The target is a VRR-NUC domain-containing protein from Ignavibacteriales.

Target sequence: MSRADLNQSEIVRALRAVGATVHITSQVGGGFPDLVCAISGKNYLIEIKNKDARGKLSTSQLIFRDKWKGKVHVVETVDEALKVIGVNV

Starting minibinder sequence: MEPLRRLGLNISREKYEALSRGALDLREIRRLFPSFEDASIYLAVAAALAASAGDRRRARKFKEAHRRVYRSW

Predicted starting complex, target first:
Amino acid sequence: MSRADLNQSEIVRALRAVGATVHITSQVGGGFPDLVCAISGKNYLIEIKNKDARGKLSTSQLIFRDKWKGKVHVVETVDEALKVIGVNV
Amino acid sequence: MEPLRRLGLNISREKYEALSRGALDLREIRRLFPSFEDASIYLAVAAALAASAGDRRRARKFKEAHRRVYRSW
């Protein structure tokens, strides 16, 4: 199991533990973020920062982000993910 | 369909089935969803749910529909 897989698993587990529904959407493509997280009547798009990232968005990510009027939350840690949905850390 | 309803994204079973077969074009998809955001989330989650259920054909069709939305909306 890669370090990236462990990080995603930890984040998903923490979000579910506080009552959120989490859908893992990382394999959908089209620049779509890694997770859809639903809690308290709100849906959150979460992108998990890749430590191996070159710092550049792919063409598909740029196209998606251009059309997306909301926020894509970029997180690296469990604490950052919990803050997205309003959990004090 | 229940997980999708929990996201606040409700369409009829008839339209869900049509999407799962790839039977709706972009104009028809735009009529189902009030926004790019709702269409994108619905199709992405539907694809993920189908893949998790082992239904690769439906997962592919939902991903294809998502591709049309993200490329051409």

All structures and effects on binding described here are computed predictions, not measurements.

## Variant 1

The binder receives tryptophan in place of Ala44, aspartate in place of Val45 and tyrosine in place of Trp73. In helix 4, Ala44 rests against target Val28 and Phe32, and Val45 against target His23 and Val36; terminal Trp73 grazes target Lys67. The prediction: probably a far worse binder.

No reliable binding arrangement emerges. Crowding at position 44 and a buried charge at 45 are plausible causes, but neither is tested alone.

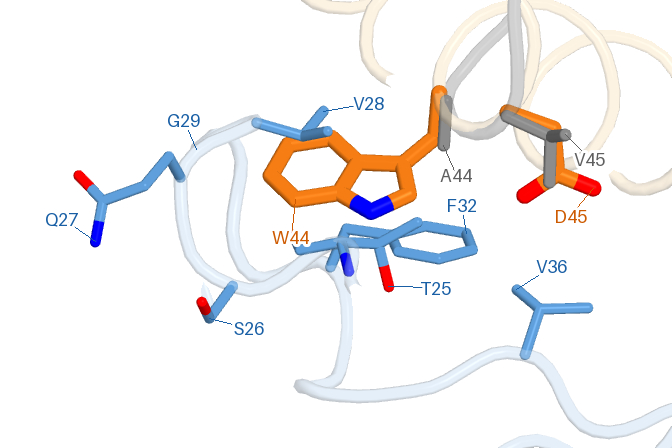
Trp44 and Asp45 (orange) replace alanine and valine (gray), overlaid on the earlier pose beside target Val28, Phe32 and Val36 (blue). Here and below, any dashes link polar atoms that lie close in one sampled model; the description keeps to bonds found in a majority of the models.

## Variant 2

Helix 4 of the starting design takes glycine in place of Phe36 and phenylalanine in place of Glu37. Phe36 contacts target Phe64, Lys67 and Trp68; Glu37 meets target Trp68 and Lys69, hydrogen-bonding to the latter's backbone. The predicted consequence is greatly weakened binding.

The binder cannot be placed with confidence, perhaps because it loses an aromatic anchor and a hydrogen-bond acceptor together.

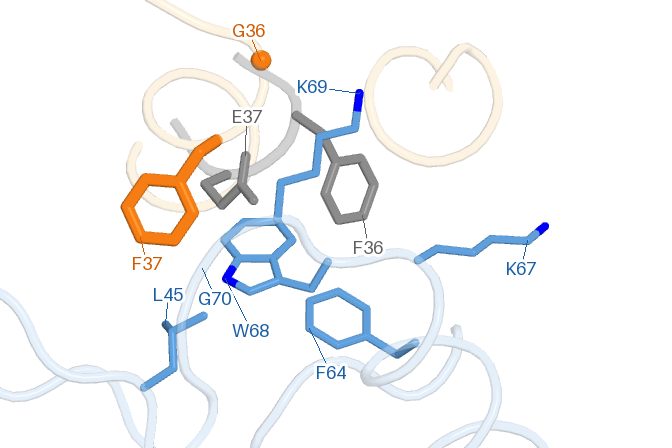
Gly36 and Phe37 replace phenylalanine and glutamate near target Phe64, Trp68 and Lys69.

## Variant 3

The change is leucine in place of Ile41, a helix 4 residue touching target Leu45 and Trp68. It would seem that this leaves predicted affinity higher, and the variant becomes the running best.

Leu41 reaches target Val36 and Asn43. Its different branching may fit this surface better, although binder His66 loses contact with target Gly30, and binder Arg71 its backbone hydrogen bond to target Lys67.

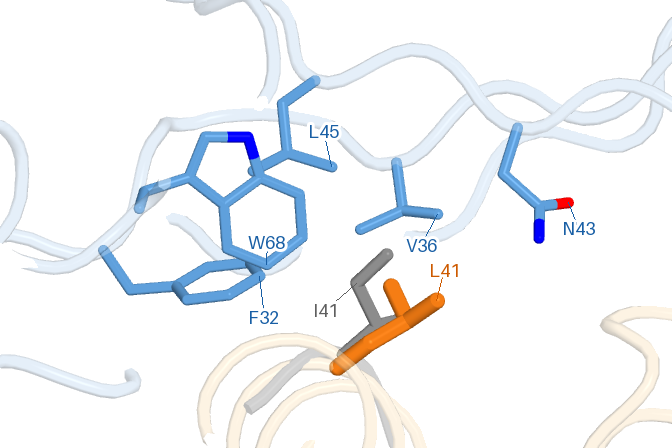
Leu41 replaces isoleucine among target Val36, Asn43, Leu45 and Trp68.

## Variant 4

This variant has asparagine in place of Leu7, leucine in place of Glu37 and threonine in place of Tyr70. Leu7, in helix 1, touches target Asn43, and Glu37 bonds to target Lys69. Tyr70, in helix 5, lies against target Gly30, Ser60 and Ile63. Compared with the running best, it shows a large loss of predicted affinity.

The complex is too uncertain to assign contacts, and any of the changes could be responsible.

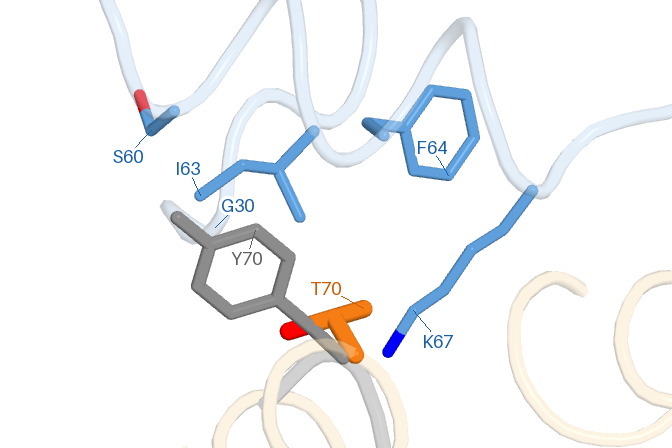
Thr70 replaces tyrosine, overlaid on the earlier pose near target Gly30, Ser60 and Ile63.

## Variant 5

The binder ends with glutamine in place of Trp73, a loop residue that only brushes target Lys67. The computed verdict: probably a much poorer binder.

No dependable docking remains, which so slight a contact does not explain. Position 73 may therefore have mattered in variant 1 too.

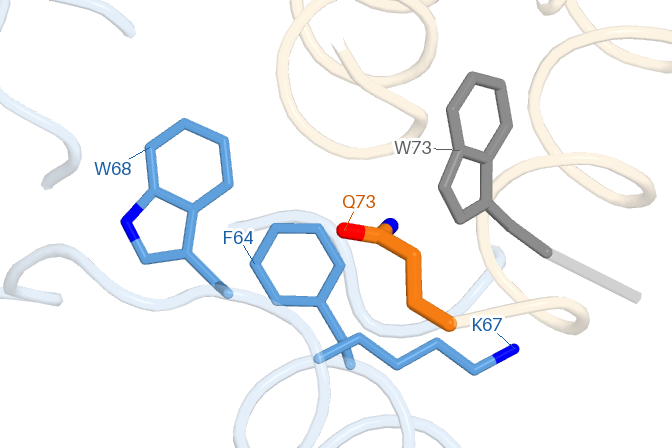
Gln73 replaces tryptophan, overlaid on the earlier pose near target Phe64, Lys67 and Trp68.

## Variant 6

Helix 4 takes aspartate in place of Glu37, which meets target Trp68 and Lys69, and arginine in place of Ser52, which has no lasting target contact. The modelled consequence is strengthened binding, and both changes are carried forward.

Asp37 keeps glutamate's contacts and adds a hydrogen bond to the backbone of target Gly70. Arg52 lies near target Arg16, where repulsion would be expected. The shorter acid thus seems the likelier contributor, though it is not tested alone.

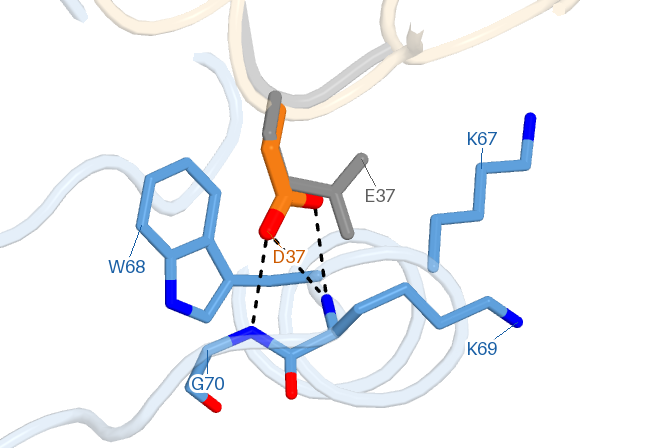
Asp37 replaces glutamate beside target Trp68, Lys69 and Gly70.

## Variant 7

The binder has phenylalanine in place of Leu7, whose backbone hydrogen-bonds to target Asn43. This appears to leave predicted affinity far lower.

Phe7 keeps that bond and touches target His23, Val36, Ala38 and Asn43, while binder Arg6 gains a hydrogen bond to target Thr21. These additions do not explain the loss, and they warn against judging a design by contacts alone.

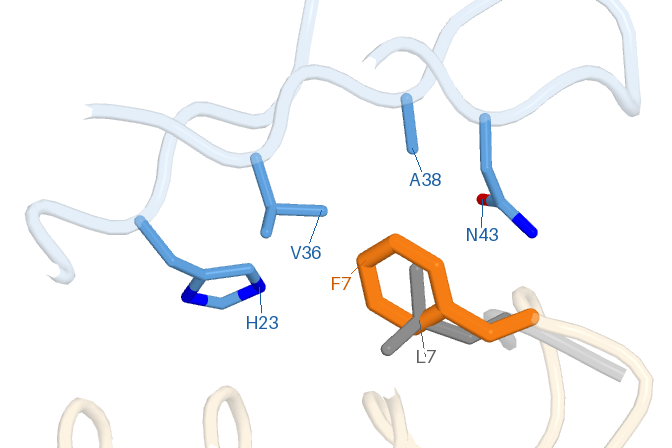
Phe7 replaces leucine among target His23, Val36, Ala38 and Asn43.

## Variant 8

The changes are glutamine in place of Leu7, bonded to target Asn43, and glutamine in place of Arg52, near target Arg16. Against the running best, this binder shows a loss of predicted affinity.

Gln7 touches and hydrogen-bonds to target His23 but gives up the Asn43 bond, and Gln52 makes no persistent contact. The exchange in helix 1 may cost more than relieving the like charges returns.

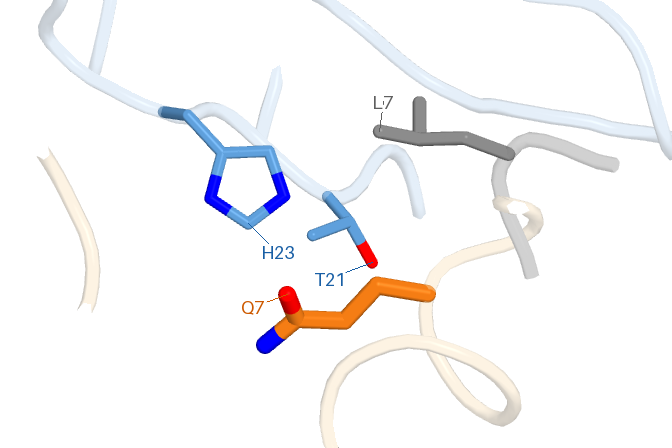
Gln7 replaces leucine near target Thr21 and His23, with the old binder overlaid on the new pose.

## Variant 9

The binder carries asparagine in place of Leu7, glutamate in place of His66 and alanine in place of Tyr70. Leu7 bonds to target Asn43; in helix 5, His66 covers target Val28 and Phe32, and Tyr70 target Gly30, Ser60 and Ile63. The prediction: probably a far weaker binder.

No trustworthy complex results. Lost packing along helix 5 is a reasonable suspect, but cannot be separated from the change in helix 1.

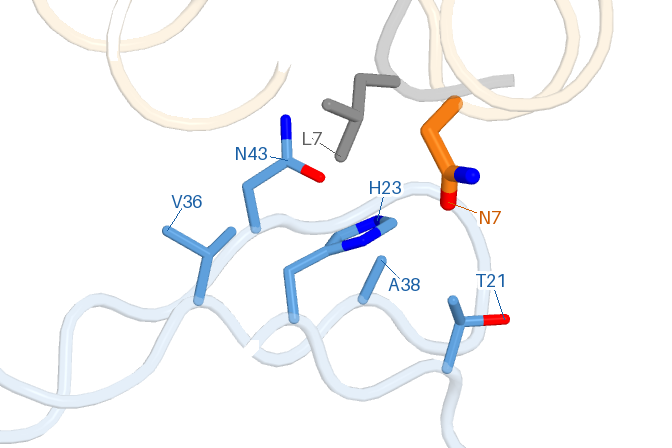
Asn7 replaces leucine, overlaid on the earlier pose near target His23 and Asn43.

## Variant 10

Helix 4 takes methionine in place of Ala47, which scarcely reaches target Val28. The expected consequence is roughly preserved binding, so the running best keeps alanine.

Met47 extends to target Gln27 and Val28. There is apparently room for a longer side chain, but filling it brings little on its own.

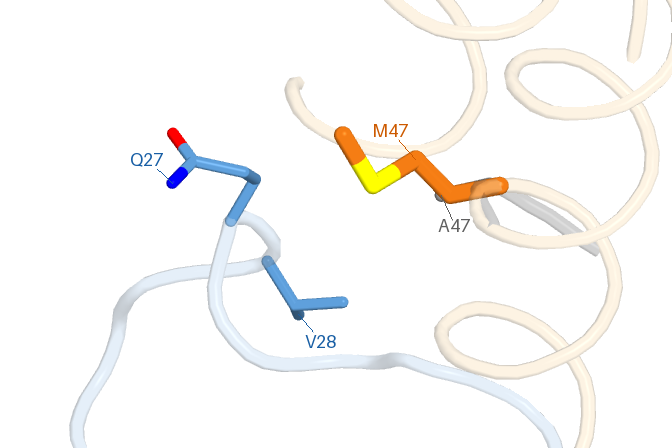
Met47 replaces alanine beside target Gln27 and Val28.

## Variant 11

Helix 5 takes phenylalanine in place of Lys63, which leans on target Val28 and hydrogen-bonds to the backbone of target Gln27. It would seem that this leaves computed affinity much lower.

Phe63 still touches Val28, but its ring cannot donate the hydrogen bond, a likely reason for the loss.

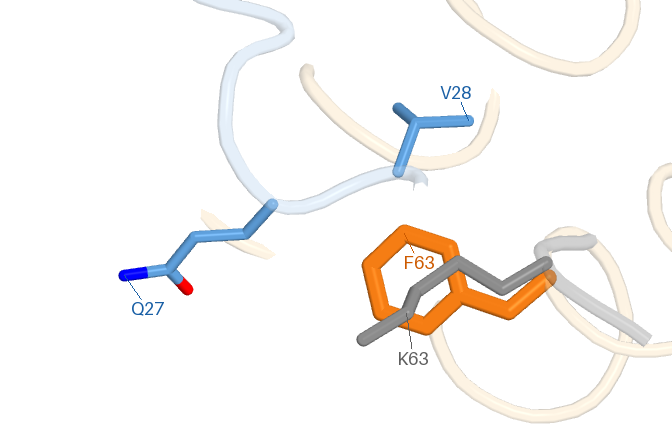
Phe63 replaces lysine beside target Gln27 and Val28.

## Variant 12

This variant combines methionine in place of Ala47, leucine in place of Ala51 and phenylalanine in place of Tyr70. In helix 4, Ala47 grazes target Val28 and Ala51 has no regular partner; Tyr70 meets target Gly30, Ser60 and Ile63. Compared with the running best, it shows a gain in predicted affinity, and all three changes are kept.

Met47 contacts target Gln27 and Val28, and Leu51 also reaches Gln27. Phe70 retains tyrosine's contacts and adds target Phe64. Since Met47 alone is neutral, the gain probably needs at least one of the other changes.

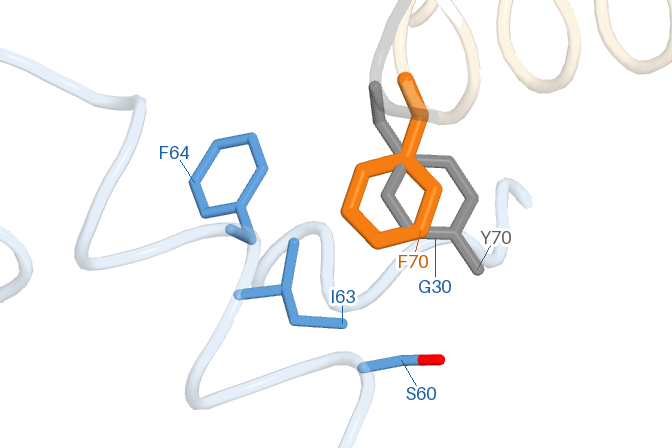
Phe70 replaces tyrosine among target Gly30, Ser60, Ile63 and Phe64.

## Variant 13

The binder has threonine in place of Leu51 and leucine in place of Lys63, altering two residues that engage target Gln27. The computed verdict: probably a much worse binder.

Thr51 loses hold of the target, and Leu63 keeps only target Val28. As in variant 11, the missing lysine hydrogen bond is a likely cause, though position 51 may contribute.

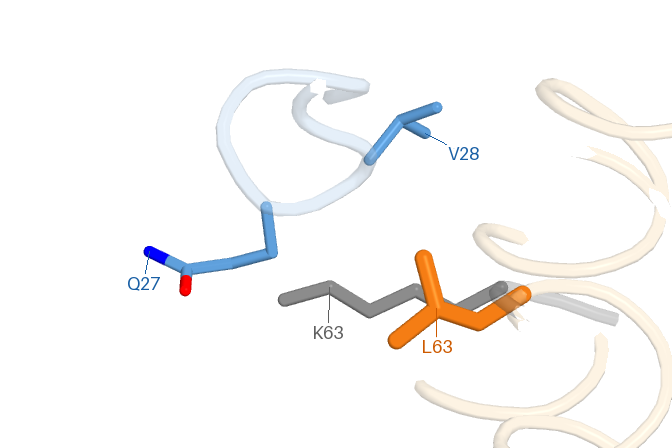
Leu63 replaces lysine beside target Gln27 and Val28.

## Variant 14

The change is proline in place of Val45, which sits against target His23 and Val36. The predicted consequence is sharply weakened binding.

Pro45 keeps both partners, but contacts shift elsewhere: binder Asp37 loses its bond to target Gly70, while binder Arg6, Leu7 and Ala44 gain contacts. Proline lacks a backbone amide hydrogen and may distort helix 4.

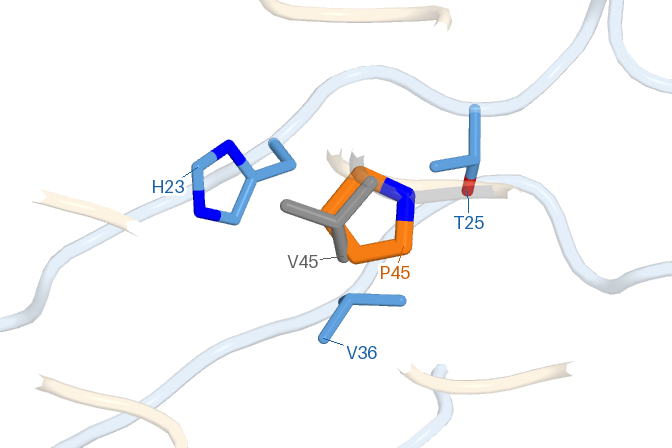
Pro45 replaces valine near target His23, Thr25 and Val36.

## Variant 15

Three original residues return: glutamate in place of Asp37, alanine in place of Met47 and tyrosine in place of Phe70. The outgoing residues engage, respectively, target Trp68 to Gly70, Gln27 and Val28, and the patch around Phe64. This appears to leave predicted affinity lower.

The Gly70 bond, most packing at position 47 and position 70's contact with Phe64 disappear. Binder Leu41 and Leu51 also part from target Trp68 and Gln27, and new contacts by binder Leu7 and Ala48 seemingly fail to compensate.

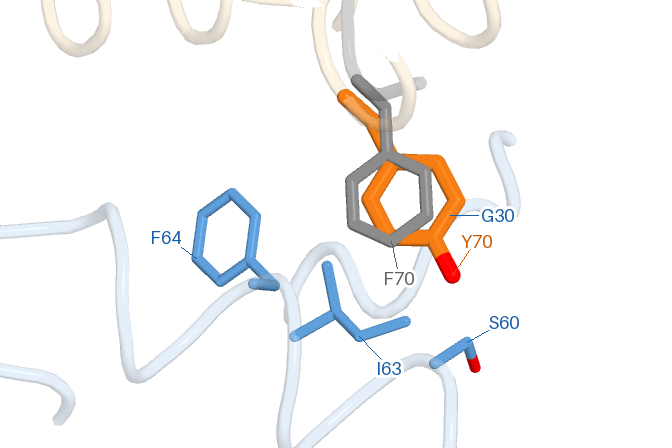
Tyr70 replaces phenylalanine among target Gly30, Ser60, Ile63 and Phe64.

## Variant 16

Helix 1 takes lysine in place of Leu7, whose backbone bonds to target Asn43. Relative to the running best, this binder shows a loss of modelled affinity.

Lys7 touches target Thr21 and the backbone bond is lost. With the earlier variants, this suggests that the site prefers a nonpolar side chain of moderate size.

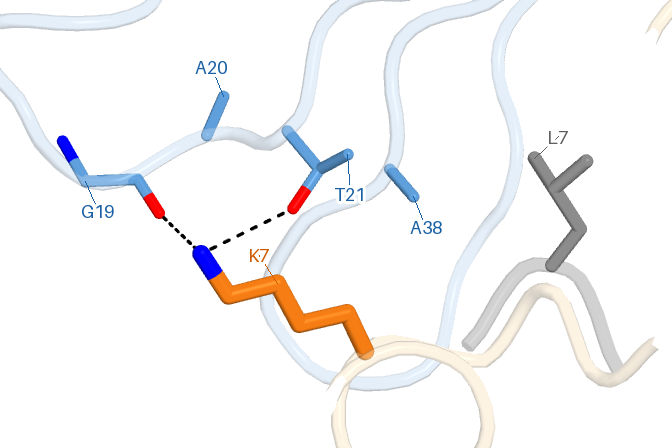
Lys7 replaces leucine near target Thr21 and Ala38, with the old binder overlaid on the new pose.

## Variant 17

The changes are methionine in place of Ala46, a helix 4 residue without a stable target contact, and glutamate in place of Arg71, which brushes target Lys67 from helix 5. The prediction: probably a worse binder.

Neither new residue holds the target, and binder Leu7 gains a contact with target Ala38. The contacts leave this loss unexplained.

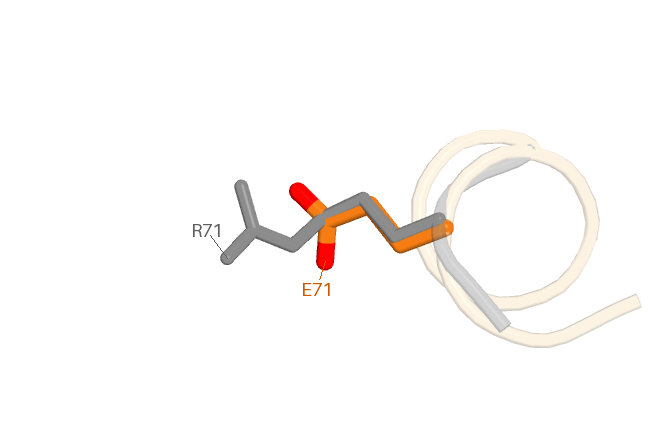
Glu71 replaces arginine, with no target residue close enough to draw.

## Variant 18

The binder has valine in place of Asp37, which bonds to target Lys69 and Gly70, and methionine in place of Phe70, which spans target Gly30, Ser60, Ile63 and Phe64. The expected consequence is weakened binding.

Val37 touches only target Trp68, which binder Leu41 no longer contacts. Met70 keeps only target Phe64 and a backbone bond to target Lys67. Both lost hydrogen bonds and reduced packing plausibly contribute.

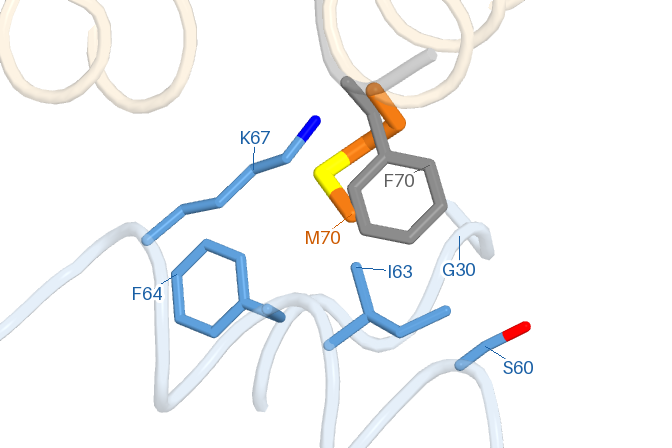
Met70 replaces phenylalanine near target Ile63, Phe64 and Lys67.

## Variant 19

Helix 4 takes methionine in place of Asp37, bonded to target Lys69 and Gly70, and glutamate in place of Leu41, which touches target Val36, Asn43 and Trp68. It would seem that this leaves predicted affinity far lower.

Met37 retains packing but no hydrogen bonds, and Glu41 trades its packing for a hydrogen bond to Asn43. Binder Asn10 and Ala44 gain contacts, but these probably cannot offset reversing the polarity of both sites.

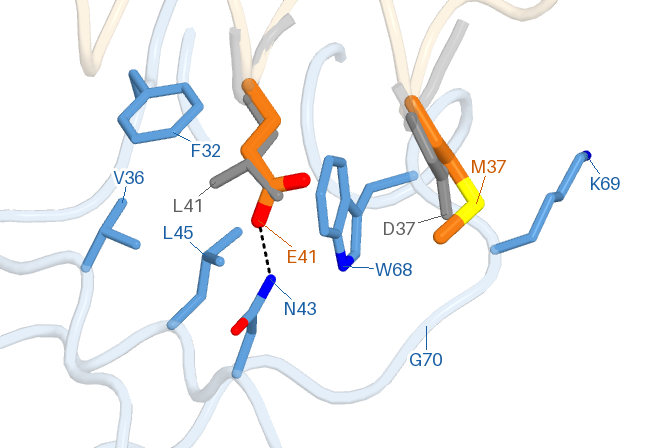
Met37 and Glu41 replace aspartate and leucine near target Val36, Asn43, Trp68 and Lys69.

## The best design

Variant 12 is the overall best, with a confidently modelled interface and far better predicted binding than the start. It carries the new residues Asp37, Leu41, Met47, Leu51, Arg52 and Phe70.

Final sequence: MEPLRRLGLNISREKYEALSRGALDLREIRRLFPSFDDASLYLAVAMALALRAGDRRRARKFKEAHRRVFRSW

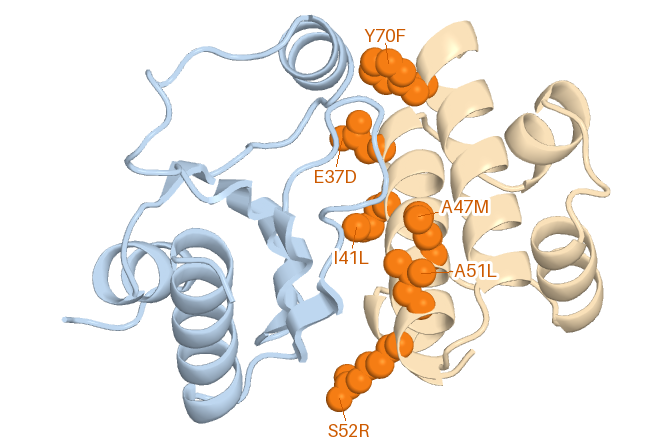
The final complex shows the target in pale blue and the binder in pale orange, with changed side chains as orange spheres.

The predictions favor an interface carried by binder helices 4 and 5. In helix 4, they favor aromatic Phe36 against target Phe64 and Trp68, leucine at 41, and compact nonpolar residues at 44 and 45. Longer nonpolar side chains at 47 and 51 suit the surface around target Gln27. In helix 5, His66 covers target Val28 and Phe32, and phenylalanine at 70 fits beside target Ile63 and Phe64. Among the changes kept, only Leu41 shows a predicted gain on its own.

Polar side chains are favored where the target offers loop backbone: aspartate at 37 for target Lys69 and Gly70, and lysine at 63 for target Gln27. The predictions also favor keeping binder Leu7 and Trp73 despite their sparse contacts. They disfavor proline at 45, a bulky or polar residue at 7 and a nonpolar residue at 63. On the weaker evidence of combined changes, they also disfavor a nonpolar residue at 37 and acids at 41 or 45.